User: The target is an acyl carrier protein from Streptomycetaceae, and the binder is a nanobody.

Target sequence: MADLRADVVAFLRSRRPDLADIPPDLDLIEAEILDSLGFMVLLTLLEERTGHEFDLDTVTREDYRTLARMEERLLARLPDPGPGSGARLPAAGPGGREGRA

Starting nanobody: QVQLVESGGGLVQAGGSLRLSCAASGFKYKPLIVWWYRQAPGKEREWVAAINPNFSRTWYADSVKGRFTISRDNAKNTVYLQMNSLKPEDTAVYYCNVLQLIGPFDVEEYWGQGTQVTVSA

Where does the nanobody sit?

Model: On a mostly helical face, where the target's hydrophobic Leu37, Met40, Val41 and Leu45 lie beside its acidic Glu47, Glu48 and Glu53. Numbering runs sequentially along each chain, with no antibody scheme. All structures and binding changes here are computed predictions, not measurements.

User: Are the nanobody substitutions p.Leu32Ile, p.Leu99Trp and p.Glu109Asp likely to strengthen binding?

Model: Yes, likely, making this the best design so far. In CDR3, the larger Trp99 keeps leucine's contact with target Val41 and reaches Pro90, which binder Asp109 also meets. In CDR1, Ile32 retains target Glu48 but gives up Thr44 and Leu45. The nanobody shifts, and no single substitution can take the credit.

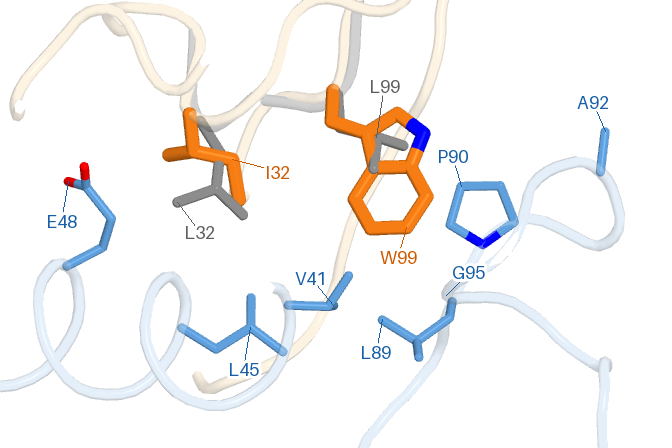
Substitutions p.Leu32Ile and p.Leu99Trp with target Val41, Glu48 and Pro90, showing old side chains in gray, new ones in orange and target residues in blue. The close-ups each come from a single predicted structure, whose polar contacts are dashed; only those that persist from model to model count as bonds in the text.

User: Building on that, do p.Pro53Leu and p.Pro104Arg sacrifice binding strength?

Model: No, predicted strength improves, and both carry forward. Arg104 in CDR3 stays against target Arg49 and adds a salt bridge to Asp7, which may outweigh having two positive charges close together. Position 53 makes no lasting contact either way, but binder Asn52 gains a hydrogen bond to target Thr44 as the pose adjusts.

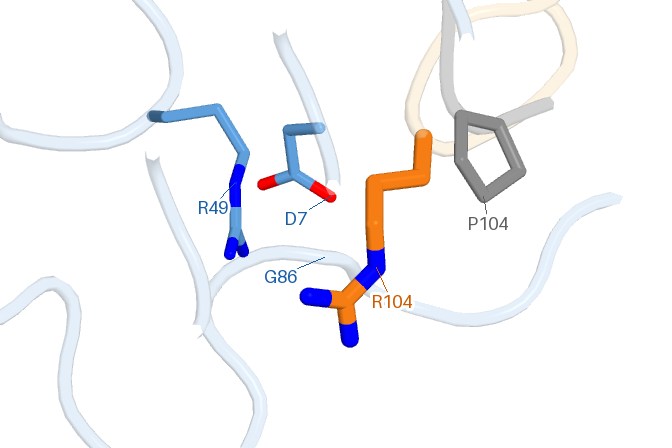
Substitution p.Pro104Arg with target Asp7 and Arg49.

User: Is binding preserved with p.Ile33Trp, p.Trp59Val and p.Arg104Lys?

Model: No, it is predicted to fall sharply, so they are dropped. Ile33 in CDR1 normally rests on target Val41 and Thr44, Trp59 in CDR2 covers target Met40, and Arg104 pairs with target Asp7. Crowding at 33 and lost bulk at 59 are plausible causes, but this design has no reliable pose to inspect.

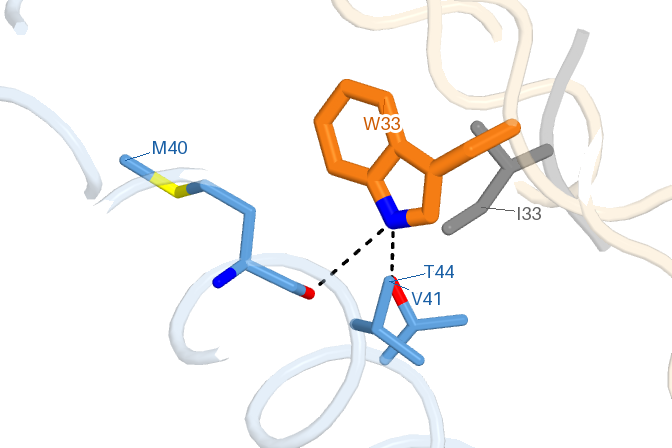
Substitution p.Ile33Trp with target Met40, Val41 and Thr44.

User: Would p.Ile33Glu and p.Phe55Arg be worth keeping for binding purposes?

Model: No, predicted binding declines steeply on this background. Charges replace two hydrophobic side chains: Ile33, against target Val41 and Thr44, and Phe55 in CDR2, against target Glu47, His52 and Glu53. The nanobody cannot be placed with confidence, so the cause stays open.

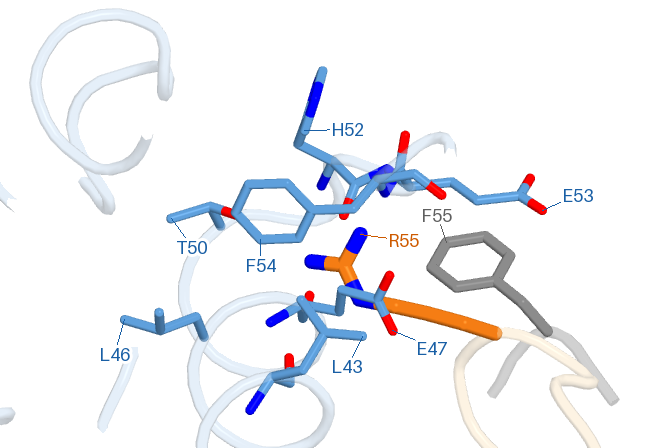
Substitution p.Phe55Arg, overlaid on the earlier pose, with target Glu47, His52 and Glu53.

User: Are p.Ile33Tyr and p.Ala50Pro likely to strengthen binding?

Model: No, they probably weaken it. Tyr33 keeps target Val41 and Thr44 and adds a hydrogen bond to the latter, but Pro50 loses alanine's contact with target Met40, and the nanobody docks differently. Proline may distort the backbone at the start of CDR2.

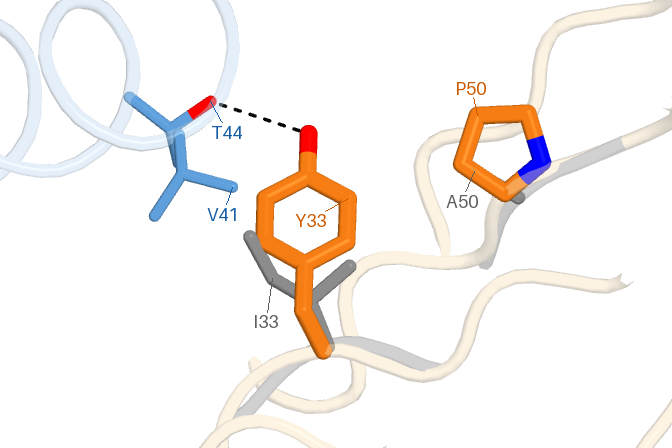
Substitutions p.Ile33Tyr and p.Ala50Pro with target Val41 and Thr44.

User: Do p.Trp35Leu and p.Leu101Glu sacrifice binding strength?

Model: No, modelled strength improves, giving a new best design so far. Where Leu101 in CDR3 only grazes target Leu45, Glu101 lies against it and forms a salt bridge with target Arg49, despite nearby Glu48. Leu35 in CDR1 merely brushes target Leu37, giving up tryptophan's cover of Leu37, Met40 and Val41. The smaller residue may let the nanobody resettle: binder Val107 now meets target Phe11, though binder Ile33 leaves target Thr44.

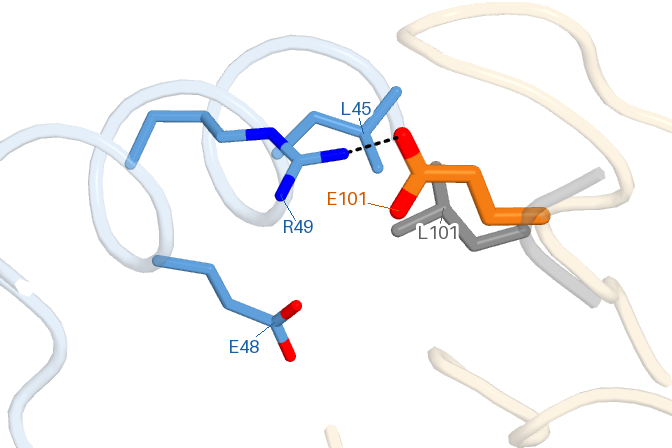
Substitution p.Leu101Glu with target Leu45, Glu48 and Arg49.

User: Is binding preserved with p.Asn54Gly, p.Arg57Pro and p.Phe105Arg?

Model: No, it is expected to drop greatly, and no dependable pose emerges. In CDR2, Asn54 normally touches target Glu48, while Arg57 pairs with target Glu47 and Glu53 and hydrogen-bonds to the backbone of target Phe54. Phe105 in CDR3 nestles among target Phe11, Leu42, Leu45 and Leu46. Removing those bridges and putting a charge in a hydrophobic pocket could each be costly.

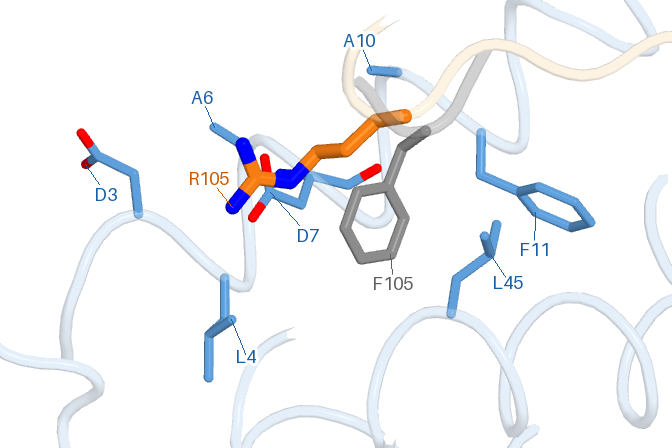
Substitution p.Phe105Arg, overlaid on the earlier pose, with target Asp7, Phe11 and Leu45.

User: If p.Arg104Glu were adopted, would it be worth keeping?

Model: Not especially; predicted binding barely changes, so arginine stays. Arg104 pairs with target Asp7 while sitting near the like-charged Arg49, and Glu104 does the reverse, also touching target Ala87. Either charge seems to find one partner and one opponent.

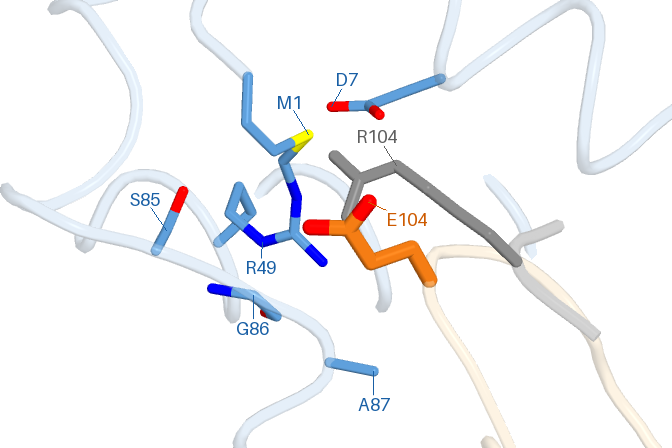
Substitution p.Arg104Glu with target Asp7, Arg49 and Ala87.

User: Are p.Arg57Phe and p.Trp99Tyr likely to strengthen binding?

Model: No, they probably weaken it. Phe57 only skims target Phe54, losing arginine's hydrogen bond there and its salt bridges to Glu47 and Glu53. Tyr99 holds target Val41 but no longer reaches Arg15. An uncharged ring seems a poor partner for the acidic patch, although the two effects are not separated.

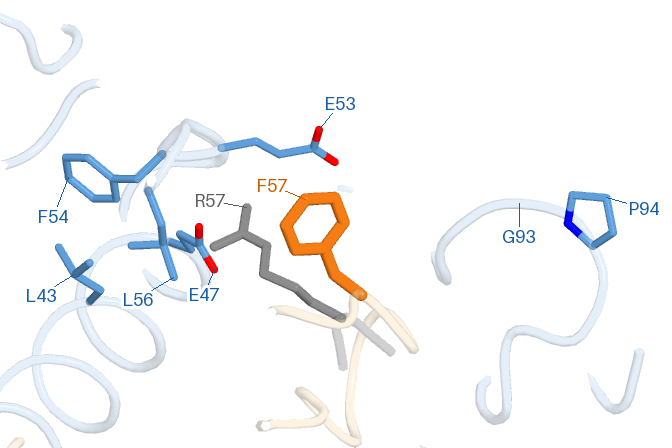
Substitution p.Arg57Phe with target Glu47, Glu53 and Phe54.

User: Do p.Lys28Thr and p.Lys30Arg sacrifice binding strength?

Model: No, computed strength is preserved, though neither CDR1 substitution is adopted. Position 28 has no persistent contact with either side chain, and Arg30 makes the same salt bridge to target Glu48 as lysine.

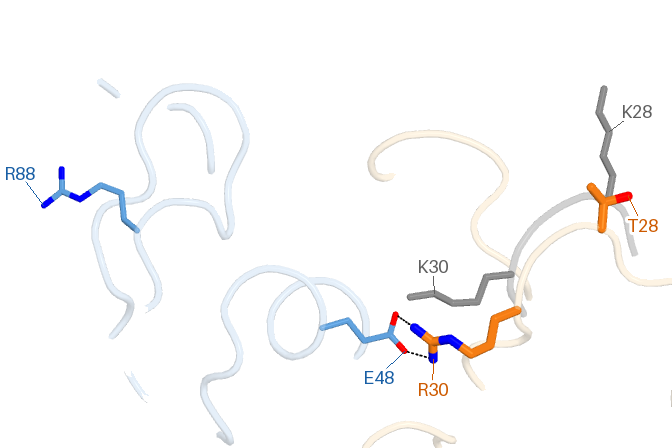
Substitutions p.Lys30Arg and p.Lys28Thr with target Glu48 and Arg88.

User: Is binding preserved with p.Trp99Leu and p.Asp106Ile?

Model: Yes, essentially preserved in the prediction, and the best design so far stands. Leu99 keeps target Val41 but loses Arg15, while Ile106 trades a hydrogen bond to target Ser14 for glancing contact with Ala10 and Ser14. Binder Ile33 settles back onto target Val41 and Thr44, which may compensate.

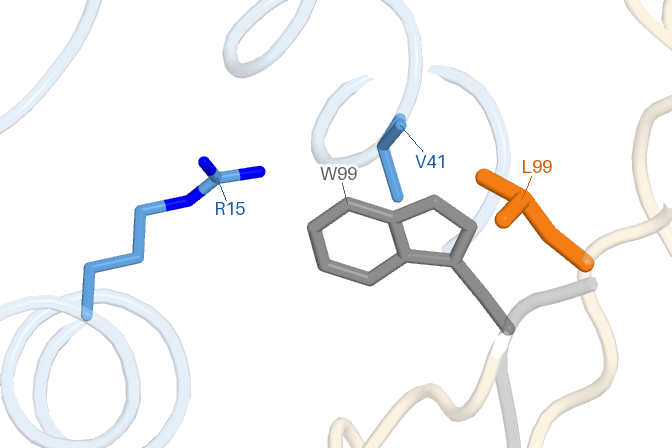
Substitution p.Trp99Leu with target Arg15 and Val41.

User: Would p.Phe55Glu, p.Thr58Ile and p.Arg104Lys be worth keeping?

Model: No, predicted binding declines. Glu55 leaves phenylalanine's place against target Glu47 and Glu53, perhaps repelled by them, and pairs with target Arg97. Binder Asn52 also loses its hydrogen bond to target Thr44. Lys104 preserves the bridge to target Asp7, and position 58 has no stable contact before or after.

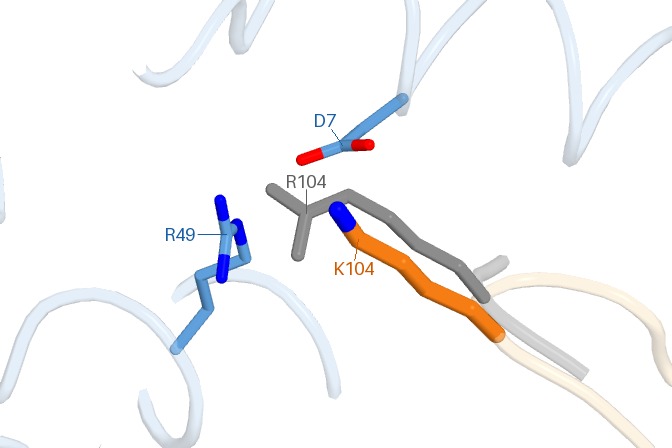
Substitution p.Arg104Lys with target Asp7 and Arg49.

User: Are p.Asn54Arg, p.Phe55Arg and p.Trp99Val likely to strengthen binding?

Model: No, they probably weaken it. Arg54 and Arg55 turn simple contacts with target Glu48 and Glu53, respectively, into salt bridges. However, Val99 falls short of target Arg15, binder Asn52 parts from target Thr44, and binder Arg57 from target Leu56. These losses may outweigh the matched charges.

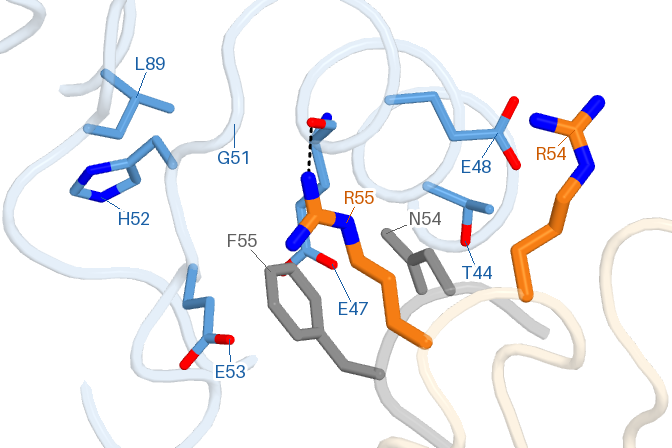
Substitutions p.Phe55Arg and p.Asn54Arg with target Glu47, Glu48 and Glu53.

User: Do p.Ile33Phe, p.Trp59Leu and p.Val107His sacrifice binding strength?

Model: Yes, a great deal of predicted strength is lost, with no trustworthy pose. Ile33 and Trp59 normally share target Met40, with Trp59 also reaching target Leu56. Val107 lies on target Phe11 and has a backbone hydrogen bond to Ser14. Resizing all three may spoil the fit, but none can be singled out.

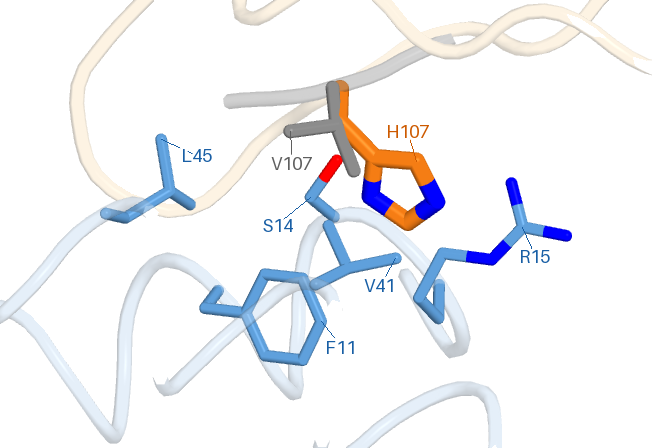
Substitution p.Val107His, overlaid on the earlier pose, with target Phe11, Ser14 and Arg15.

User: Is binding preserved with p.Ile33Glu, p.Phe55Arg and p.Gln100Glu?

Model: Preserved and improved, by prediction, so this becomes the best design so far. Glu33 exchanges isoleucine's contact with target Met40 for one with Val41 and a hydrogen bond to Thr44. Arg55 forms salt bridges with target Glu47 and Glu53, which phenylalanine only leans on. Position 100 makes no steady contact either way. The same substitutions at 33 and 55 fare badly in the earlier design, so their value seems to depend on binder Leu35, Glu100 or Glu101.

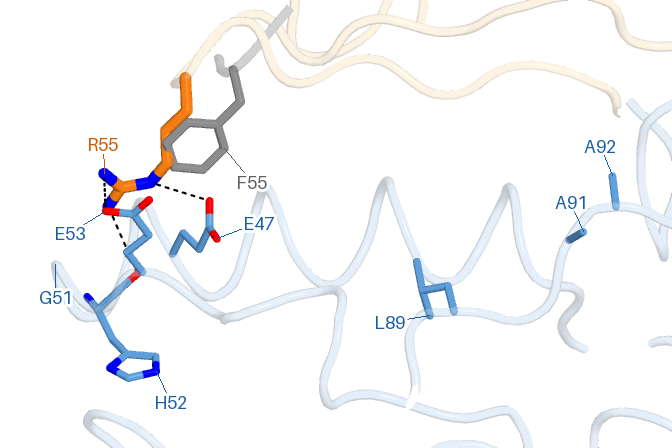
Substitution p.Phe55Arg with target Glu47, His52 and Glu53.

User: If p.Leu35Ile, p.Asn54Glu and p.Phe105Trp were adopted, would they be worth keeping?

Model: No, modelled binding declines severely. Ile35 still touches target Leu37, but Glu54 puts a negative charge beside target Glu48. Trp105 gains a hydrogen bond to target Asp7 while losing Leu42 and the backbone hydrogen bond with Phe11, and binder Arg104 loses its salt bridge. Repulsion and an oversized ring may both contribute.

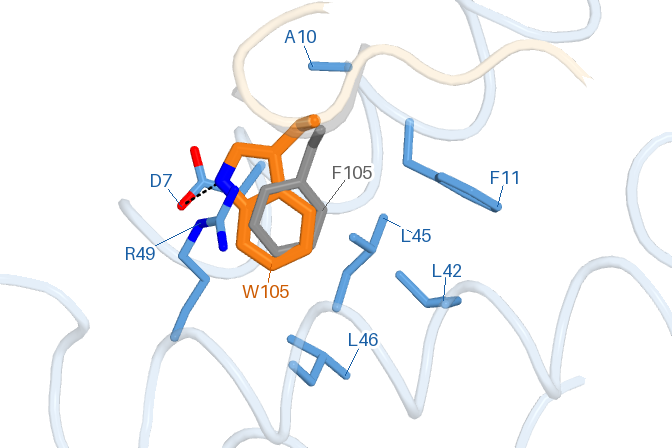
Substitution p.Phe105Trp with target Asp7, Phe11 and Leu42.

User: Are p.Arg57Leu and p.Phe105Met likely to strengthen binding?

Model: No, they probably weaken it. Leu57 touches target Leu56 but forfeits the bridge to Glu47 and the hydrogen bond to Phe54, which binder Arg55 takes over. Met105 loses target Leu42, Leu46 and Arg49, plus the backbone bond with Phe11, suggesting that a flexible chain fills this pocket less well than phenylalanine.

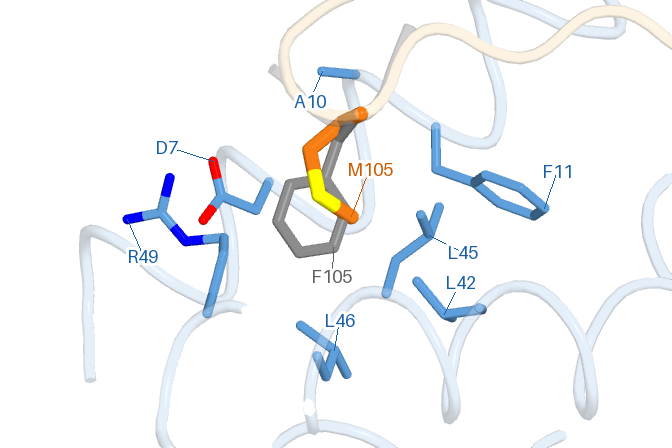
Substitution p.Phe105Met with target Phe11, Leu42 and Leu46.

User: Do p.Leu35Ile and p.Glu101Gln sacrifice binding strength?

Model: Yes, predicted strength is sacrificed. Ile35 keeps target Leu37, and Gln101 keeps target Leu45 while removing a like charge near Glu48, so the local contacts do not explain it. The cost may lie in the shifted pose, where binder Asn54 leaves target Glu48, binder Arg104 loses its bridge to target Asp7, and binder Val107 its hydrogen bond to target Ser14.

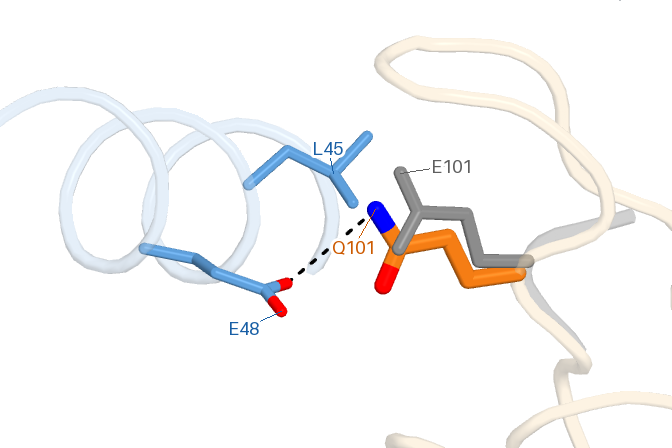
Substitution p.Glu101Gln with target Leu45 and Glu48.

User: Is binding preserved in the p.Asp106Val design?

Model: It is predicted to be preserved and improved, so valine is kept. Asp106 in CDR3 scarcely reaches target Ser14, whereas Val106 rests against it as the pose shifts. A compact, uncharged side chain may sit better there. Isoleucine brings no gain in the earlier design, but it comes with another substitution and a different background.

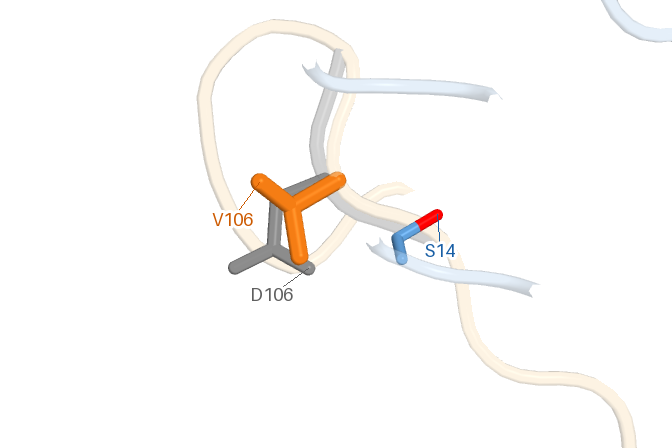
Substitution p.Asp106Val with target Ser14.

User: Which design is best overall?

Model: That one, which is predicted to bind far better than the start. It carries p.Leu32Ile, p.Ile33Glu, p.Trp35Leu, p.Pro53Leu, p.Phe55Arg, p.Leu99Trp, p.Gln100Glu, p.Leu101Glu, p.Pro104Arg, p.Asp106Val and p.Glu109Asp, and its interface is modelled with confidence.

Final nanobody: QVQLVESGGGLVQAGGSLRLSCAASGFKYKPIEVLWYRQAPGKEREWVAAINLNRSRTWYADSVKGRFTISRDNAKNTVYLQMNSLKPEDTAVYYCNVWEEIGRFVVEDYWGQGTQVTVSA

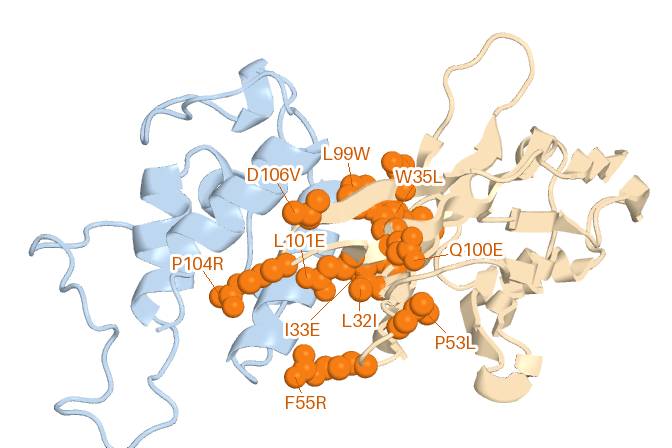
The final complex, with the target pale blue, the binder pale orange and side chains that differ from the start as orange spheres.

User: What does this target want from a binder?

Model: The predictions favor a hydrophobic centre with matched charges around it. Binder Phe105 fills the pocket formed by target Phe11, Leu42, Leu45 and Leu46. Binder Trp99 and Val107 cover target Phe11 and Arg15, binder Val106 meets target Ser14, and binder Trp59 covers target Met40 and Leu56.

At the edges, they favor arginines at binder positions 55 and 57, facing target Glu47 and Glu53, while position 104 accepts either charge. Binder Glu33 supplies a hydrogen bond to target Thr44, but it and Arg55 are favored only in designs that also carry Leu35, Glu100 and Glu101.

The predictions disfavor designs that replace binder Arg57 or Phe105, shrink Trp59, put an aromatic ring at 33, or place acids at 54 or 55 beside the target's glutamates. Those warnings all come from combined substitutions, so the share of each is an inference.